A binder for this site on Vibrio flavodoxin faces a mixed chemical surface. Aliphatic side chains on the target's helices lie among glutamates, arginines and glutamines, so covering nonpolar surface risks taking water away from groups that need polar partners. The binder examined here is a 72-residue miniprotein with two helices joined by a loop.

Target sequence: MHIESPLVASKNQWLHDQVECEFPTKESLEGLALYQRSLSERTLQPLSCSLEKSDDELEHFLVDFHRLTILFSILQSKRWASEAERALIVEFLTQIILAPEHALYVSFSAGEPVGAAMLTYGDDQLLVSDVIYRDKTKLEEIEKYVAELVATVQKESPAPTSILLEA

Starting binder: GEYRRRLLATLEKLSLIKGALEEFIAAVKAGERSFEAFDDGDTPESIAEILEEILERFEEAYEIWYEEYRRQ

The predicted pose of the binder on its target:
């Protein structure tokens, strides 16, 4: 069964709008196009695993200053294989203007940046997207990281009714 | 009008990005611990070089946008 959510469209439009300007750099437009092509490889599913903290010694930081946006962009760029592609993604993503509806997180282990994700908030739904965690690509390992992240950052907020993962 | 406001918003955005890039590059070059974990063939120097090229492009873009804004 195919799952759809308006939060996916919201996140994609929000990112598109980050490079919407009169005189964008060529590299910004190429980075956006590269990001958009990657969307066809992604799937959307409910997060089914338990929201329990693991024994991983992860620290999760909300990106609230533009310096962390650059780190977030570098981590995200590791989704692409070539240095040229990674540079284009970094140029695209460093243009993000932070918004509360699309919270960006960076995760550290022993002072080392190891993961990143975007949390998009809607009515009783939470979309987790743009997940990078070490060199892991298997869904089970990504879900484990996401569950730990959400469990940590949502502990003081009302829990969402459903959590969706775009991976 | 609205075109002029869009130009100003873009200049403010570019100014923020340029400042953040400058700060991050300086931190990488200073050996800040949070930036020493580039293990996949990336070095602090290679990351700084990529970011410096990006910063240079945004500096050029800023100049173009500023000149267009001034004409309004």
């Amino acid at each position: 069964m195919h799952i759809e959510s308006p939060l996916v469209a919201s996140k994609n439009q929000w990112l598109h709008d980050q490079v919407e300007c009169e005189f964008p750099t060529k590299e910004s437009l190429e980075g956006l196009a590269l990001y958009q092509r990657s969307l066809s490889e992604r799937t959307l599913q409910p997060l089914s695993c338990s929201l329990e903290k693991s024994d991983d010694e992860l620290e999760h930081f909300l990106v609230d200053f533009h310096r962390l946006t650059i780190l977030f962009s570098i981590l995200q760029s590791k989704r692409w294989a070539s240095e040229a592609e990674r540079a284009l993604i970094v140029e695209f993503l460093t243009q993000i203007i932070l918004a509360p509806e699309h919270a960006l997180y960076v995760s550290f282990s022993a002072g080392e940046p190891v993961g990143a994700a975007m949390l998009t908030y809607g009515d009783d739904q939470l979309l987790v997207s743009d997940v990078i965690y070490r060199d892991k690509t298997k869904l089970e390992e990504i879900e484990k990281y996401v569950a730990e992240l959400v469990a940590t950052v949502q502990k003081e907020s009302p829990a969402p009714t459903s959590i969706l993962l775009e991976a | 009008g609205e075109y002029r406001r869009r130009l100003l918003a873009t200049l403010e955005k570019l100014s923020l990005i340029k400042g953040a890039l400058e700060e991050f590059i300086a931190a990488v070059k200073a050996g800040e611990r949070s930036f020493e974990a580039f293990d996949d063939g990336d070095t602090p120097e290679s990351i700084a070089e990529i970011l410096e090229e990006i910063l240079e492009r945004f500096e050029e873009a800023y100049e173009i946008w500023y000149e267009e804004y001034r004409r309004q």

All structures and binding effects below are model predictions, and experiments might show otherwise. Each mutant is made from, and compared with, the current lead, initially the starting binder. Edited residues always belong to the binder.

## Trp65Val

Trp65, in the second helix, lies against target Cys21, Glu22 and Phe23 and hydrogen-bonds to the Phe23 backbone. With valine here, predicted binding is far weaker, and the model cannot place the binder reliably. Valine probably lacks the reach to cover this target loop, and its side chain cannot donate a hydrogen bond.

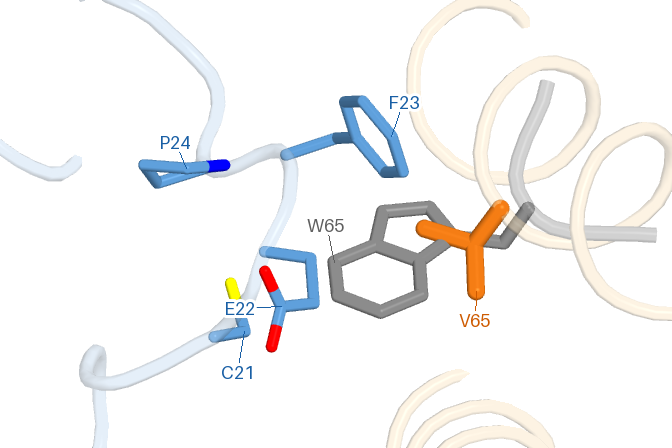
Trp65Val overlaid on the lead's pose near target Cys21, Glu22, Phe23 and Pro24, with the old side chain gray, the new orange and target residues blue. Only one of the repeated predictions is pictured each time, with dashes for its possible hydrogen bonds; some don't hold up in repeat predictions, and the text doesn't count them.

## Thr10Glu and Phe24Tyr

In the first helix, Thr10 grazes target Cys21, while Phe24 rests on target Ile70, Leu71 and Ile74. The mutant scores above the starting binder and becomes the current lead. Tyr24 keeps the same nonpolar partners, and Glu10 makes no lasting contact. The contacts do not explain the gain, and neither edit can be credited alone.

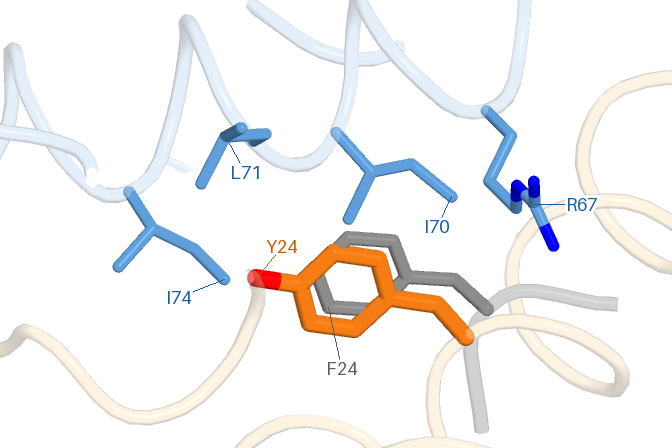
Phe24Tyr beside target Arg67, Ile70, Leu71 and Ile74.

## Ser34Phe

Ser34, in the binder's loop, only brushes target Leu71 and Pro113. Phenylalanine brings a large predicted loss, and serine stays. No dependable complex emerges; the ring may be too bulky here, or may distort the loop.

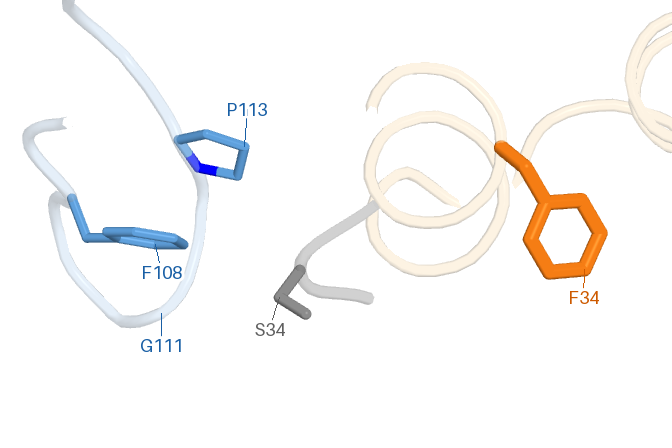
Ser34Phe overlaid on the lead's pose near target Phe108, Gly111 and Pro113.

## Arg6Ser

Arg6, in the first helix, pairs with target Glu22 in the starting binder but has no stable partner in the current lead. Predicted binding is essentially unchanged with serine, which is not adopted. Ser6 also lacks a partner, suggesting that the position contributes little, although contacts appear elsewhere, including a salt bridge from binder Glu23 to target Arg67.

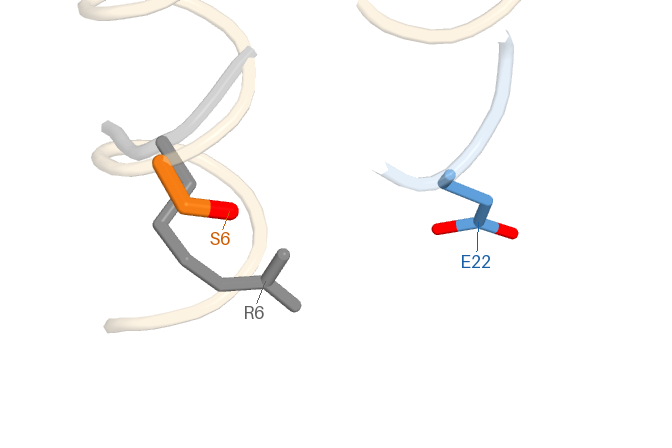
Arg6Ser near target Glu22.

## Ala20Arg and Phe58Met

Ala20, in the first helix, sits against target His66 and Ile70; Phe58, in the second, meets target Glu91 and Gln95. This mutant is expected to be a much weaker binder and is set aside. Its placement is uncertain. Arginine may not fit the space that alanine occupies, though loss of the aromatic ring could also contribute.

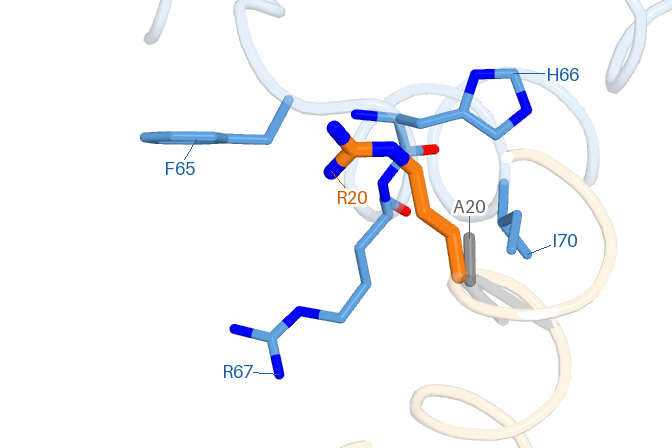
Ala20Arg overlaid on the lead's pose near target Phe65, His66, Arg67 and Ile70.

## Phe38Lys and Glu68Ile

Loop residue Phe38 contacts target Ile74 and Lys78, and its backbone hydrogen-bonds to the latter. Glu68, late in the second helix, has no consistent partner. The pair scores far below the current lead and yields no trustworthy structure. Replacing a nonpolar ring with a positive charge beside target Lys78 is a plausible cause, but the edits are not separated.

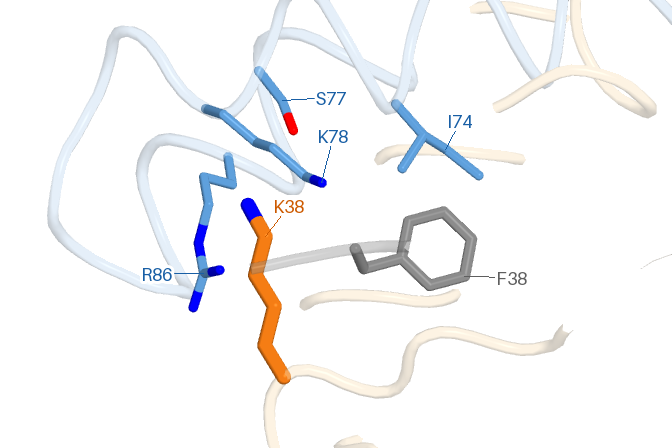
Phe38Lys overlaid on the lead's pose near target Ile74, Ser77, Lys78 and Arg86.

## Lys13Met and Ile50Met

Lys13, in the first helix, hydrogen-bonds to the backbones of target Gln18 and Gln95 and touches Ile97. Ile50, in the second, rests on target Glu83 and Ala87. By the model, the mutant is much less likely to bind, and no pose is convincing. Methionine cannot replace lysine's hydrogen bonds and is more flexible than branched isoleucine, so either edit could be responsible.

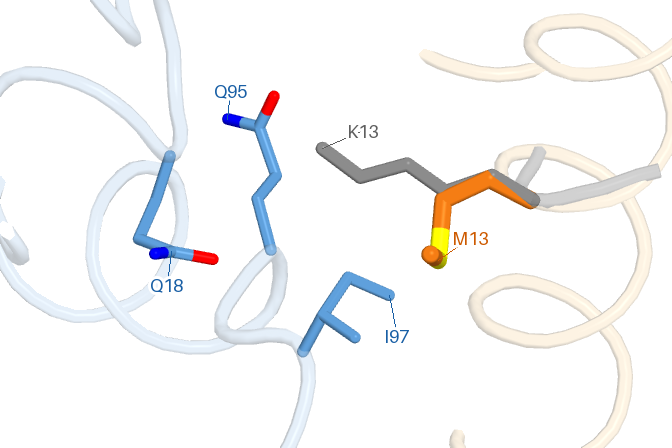
Lys13Met overlaid on the lead's pose near target Gln18, Gln95 and Ile97.

## Asp39Ser and Asp42Leu

Both loop aspartates form salt bridges with target Arg86. Replacing them gives a large predicted loss. The binder shifts to a different pose, with Leu42 on target Ile74 and Ser39 just reaching target Glu83 and Ala87. The charge pairing may help to position the loop.

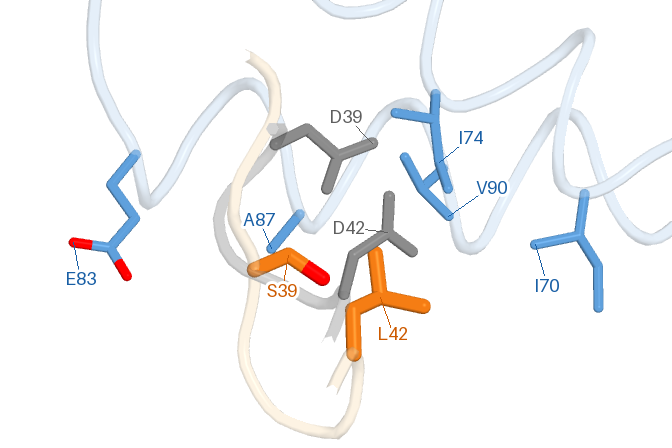
Asp42Leu and Asp39Ser, with the lead overlaid on the new pose, near target Ile70, Ile74, Glu83, Ala87 and Val90.

## Phe38Ile and Asp39Trp

These edits replace the loop's ring on target Ile74 and Lys78 and one of its partners for target Arg86. The mutant scores about level with the current lead and is not carried forward. Ile38 contacts target Ile74, Leu75 and Lys78, while Trp39 covers target Ile74, Arg86 and Val90 and hydrogen-bonds to Ser77. Position 38 apparently need not be aromatic in this setting, and the new packing may offset the lost salt bridge.

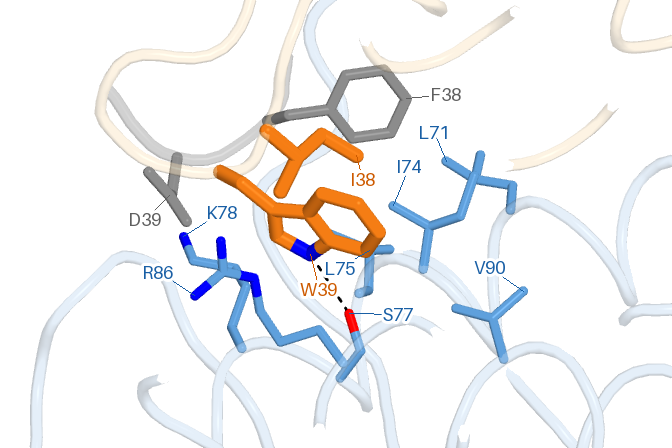
Phe38Ile and Asp39Trp among target Ile74, Leu75, Ser77, Lys78, Arg86 and Val90.

## Ala20Leu and Arg57Tyr

Ala20 faces target His66 and Ile70, and Arg57, in the second helix, forms salt bridges with target Glu27 and Glu91. Predicted binding is far weaker for this pair. The binder docks differently, with Tyr57 hydrogen-bonded to target Asp64 and lying on Phe65, Arg67 and Leu68, and Leu20 skimming target Ala110 and Gly111. Crowding at position 20, loss of the salt bridges, or both may disfavor the original pose.

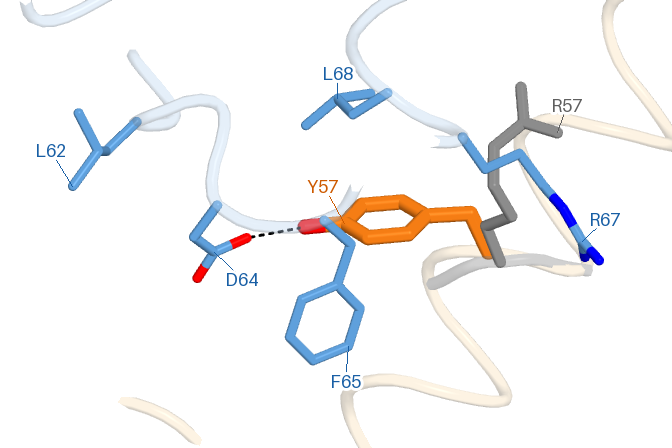
Arg57Tyr, with the lead overlaid on the new pose, near target Asp64, Phe65, Arg67 and Leu68.

## Trp65Phe

In the current lead, Trp65 rests on target Phe23. Phenylalanine in its place scores far below the lead, leaving the binding mode unresolved. Since valine also fares poorly, the site seems to need the indole's larger surface or its NH donor, and aromaticity alone appears insufficient.

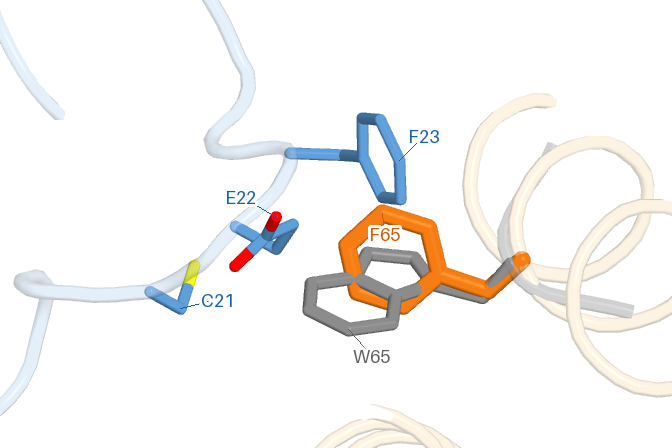
Trp65Phe overlaid on the lead's pose near target Cys21, Glu22 and Phe23.

## Phe35Tyr

Loop residue Phe35 has no persistent target contact in the current lead. Adding a hydroxyl makes no appreciable difference to predicted binding, and phenylalanine stays. Tyr35 is likewise unengaged, which probably explains the tolerance.

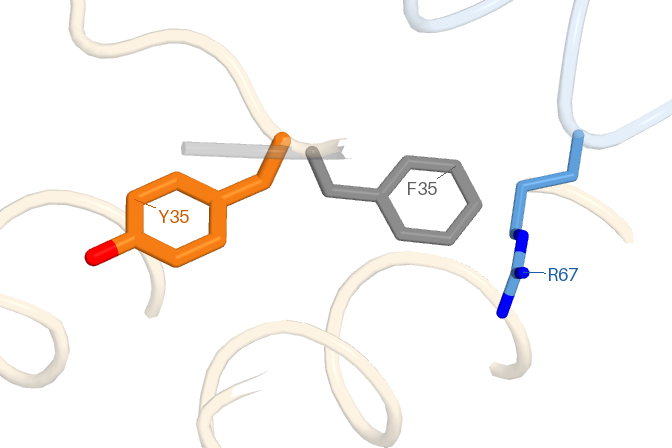
Phe35Tyr near target Arg67.

## Arg33Tyr

Arg33, in the loop, forms a salt bridge with target Glu112. The tyrosine mutant is expected to be a stronger binder and becomes the current lead. Tyr33 lies against target Phe108 and Pro113; binder Ser34 now touches target Glu112, and binder Ile47 reaches target Ile74. Covering nonpolar surface may be worth more here than an ion pair that competes with water.

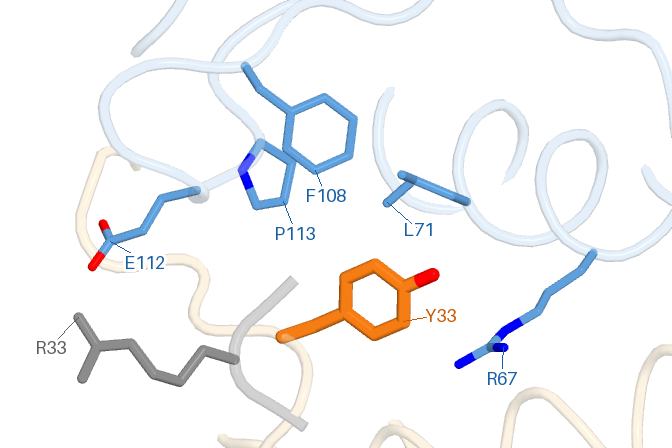
Arg33Tyr among target Arg67, Leu71, Phe108, Glu112 and Pro113.

## Arg6Thr and Phe58His

Arg6 still lacks a regular partner, while Phe58 contacts target Thr25, Glu91 and Gln95. The model finds neither gain nor loss, so the lead is retained. Thr6 grazes target Glu22, and His58 keeps the Glu91 contact and hydrogen-bonds to Gln95. That bond may compensate for packing lost elsewhere, by binder Ile17 on target Thr94 and binder Ile50 on target Glu83.

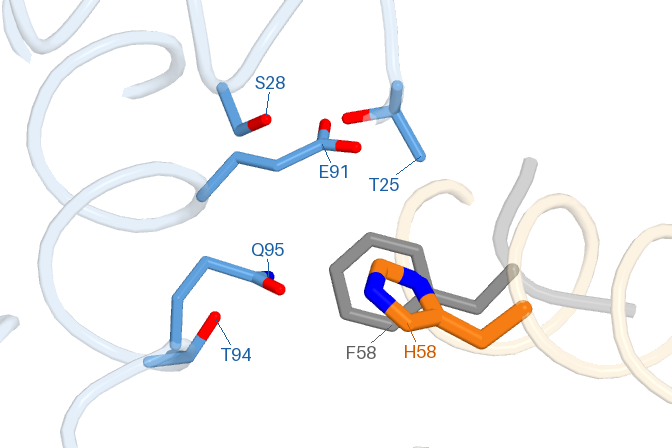
Phe58His beside target Thr25, Ser28, Glu91, Thr94 and Gln95.

## Leu51Tyr and Ile54Trp

In the second helix, Leu51 meets target Ile70, and Ile54 meets target Val90 and Glu91. Enlarging both produces a large predicted loss, with no credible docking. One or both rings probably overfill the space between the binder and target helices.

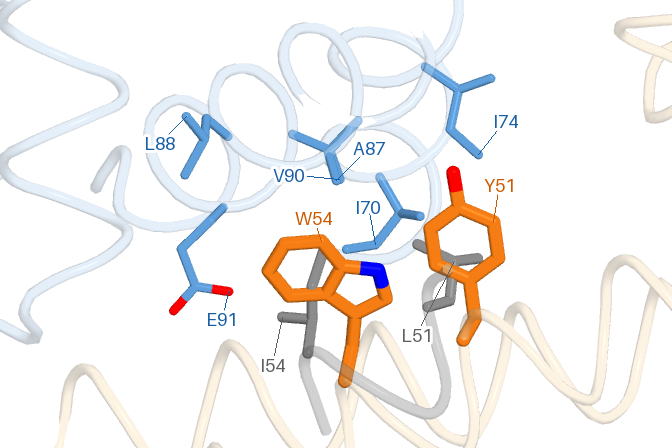
Ile54Trp and Leu51Tyr overlaid on the lead's pose near target Ile70, Ile74, Val90 and Glu91.

## Arg6Glu

This edit reverses the charge of Arg6, which has no sustained contact in the current lead. The mutant scores about the same and is not kept. Glu6 also stays free of the target, consistent with a position largely indifferent to charge.

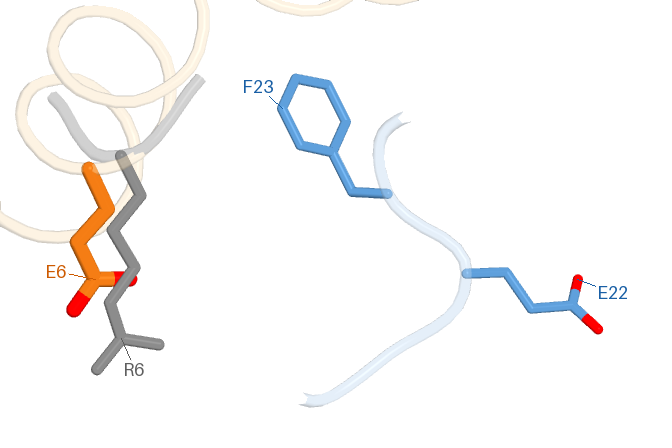
Arg6Glu near target Glu22 and Phe23.

## Glu10Gln and Phe35Met

In the Tyr33 lead, Glu10 touches target Phe23, and Phe35 now contacts target Leu71, Ile74, Leu75, Lys78 and Pro113. Predicted binding is stronger with both edits, and the mutant becomes the current lead. Gln10 meets target Cys21, and Met35 settles on target Ile74, Leu75 and Pro113.

Binder Tyr3, Arg57 and Trp65 gain packing on target Glu22, Glu91 and Cys21, respectively, while binder Glu32, Tyr33 and Ser34 lose contacts with target Arg67, Phe108 and Glu112. Flexible methionine may fit the nonpolar patch better, or neutral glutamine may suit the neighborhood of target Glu22; their contributions cannot be separated.

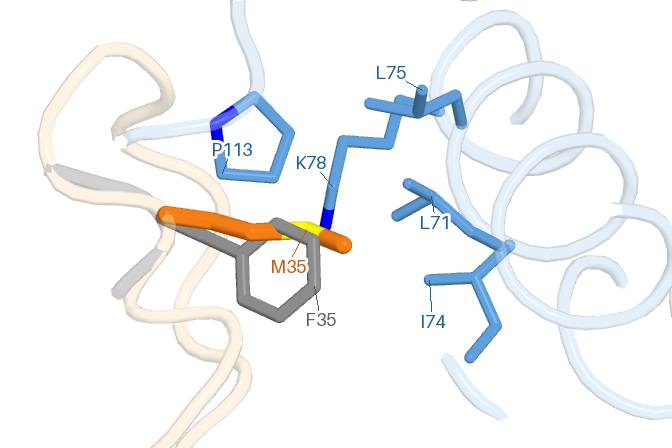
Phe35Met among target Leu71, Ile74, Leu75, Lys78 and Pro113.

## Met35Arg

Met35 occupies the patch formed by target Ile74, Leu75 and Pro113. With arginine, the binder is much less likely to bind, by the model. Arg35 holds no contact, and binder Tyr33 and Ala37 lose packing, although binder Glu32 and Ser34 gain polar interactions. The cost of burying a charge probably keeps arginine off the patch and rearranges the loop.

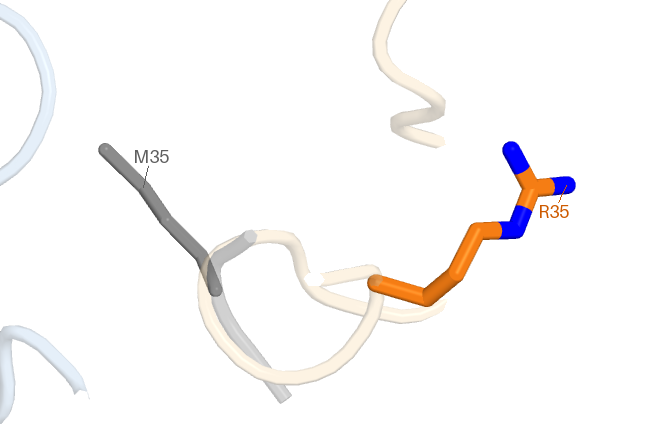
Met35Arg, with the lead overlaid on the new pose and no target residue close enough to draw.

## Preferences of the site

The best design is the Glu10Gln and Phe35Met mutant, which differs from the start by Thr10Gln, Phe24Tyr, Arg33Tyr and Phe35Met. It scores far above the starting binder, and its interface is predicted with confidence.

Final binder: GEYRRRLLAQLEKLSLIKGALEEYIAAVKAGEYSMEAFDDGDTPESIAEILEEILERFEEAYEIWYEEYRRQ

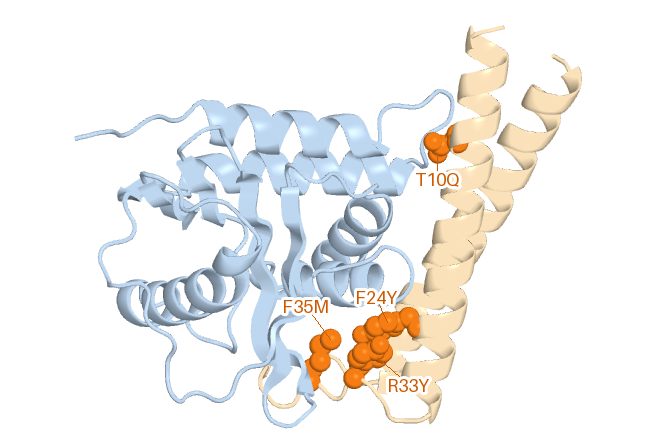
The final complex, with the target pale blue, the binder pale orange and side chains that differ from the start as orange spheres.

The predictions favor nonpolar coverage of target Ile70, Leu71, Ile74, Leu75 and Pro113, supplied by binder Tyr24, Tyr33, Met35 and a hydrophobic residue at 38. At the target's Cys21 to Phe23 loop, they strongly favor tryptophan at binder position 65. Paired edits suggest, less directly, keeping binder Ala20 small and Ile50, Leu51 and Ile54 aliphatic. They also suggest retaining the binder's polar anchors: Lys13 for the target backbone, Arg57 for target Glu27 and Glu91, and Asp42 for target Arg86.

Binder position 6 tolerates varied polar side chains, and position 58 appears to accept histidine as well as phenylalanine. The predictions disfavor a bulky ring at binder position 34 and a positive charge at 35, and probably also a positive charge at 38 and larger side chains where the helices meet.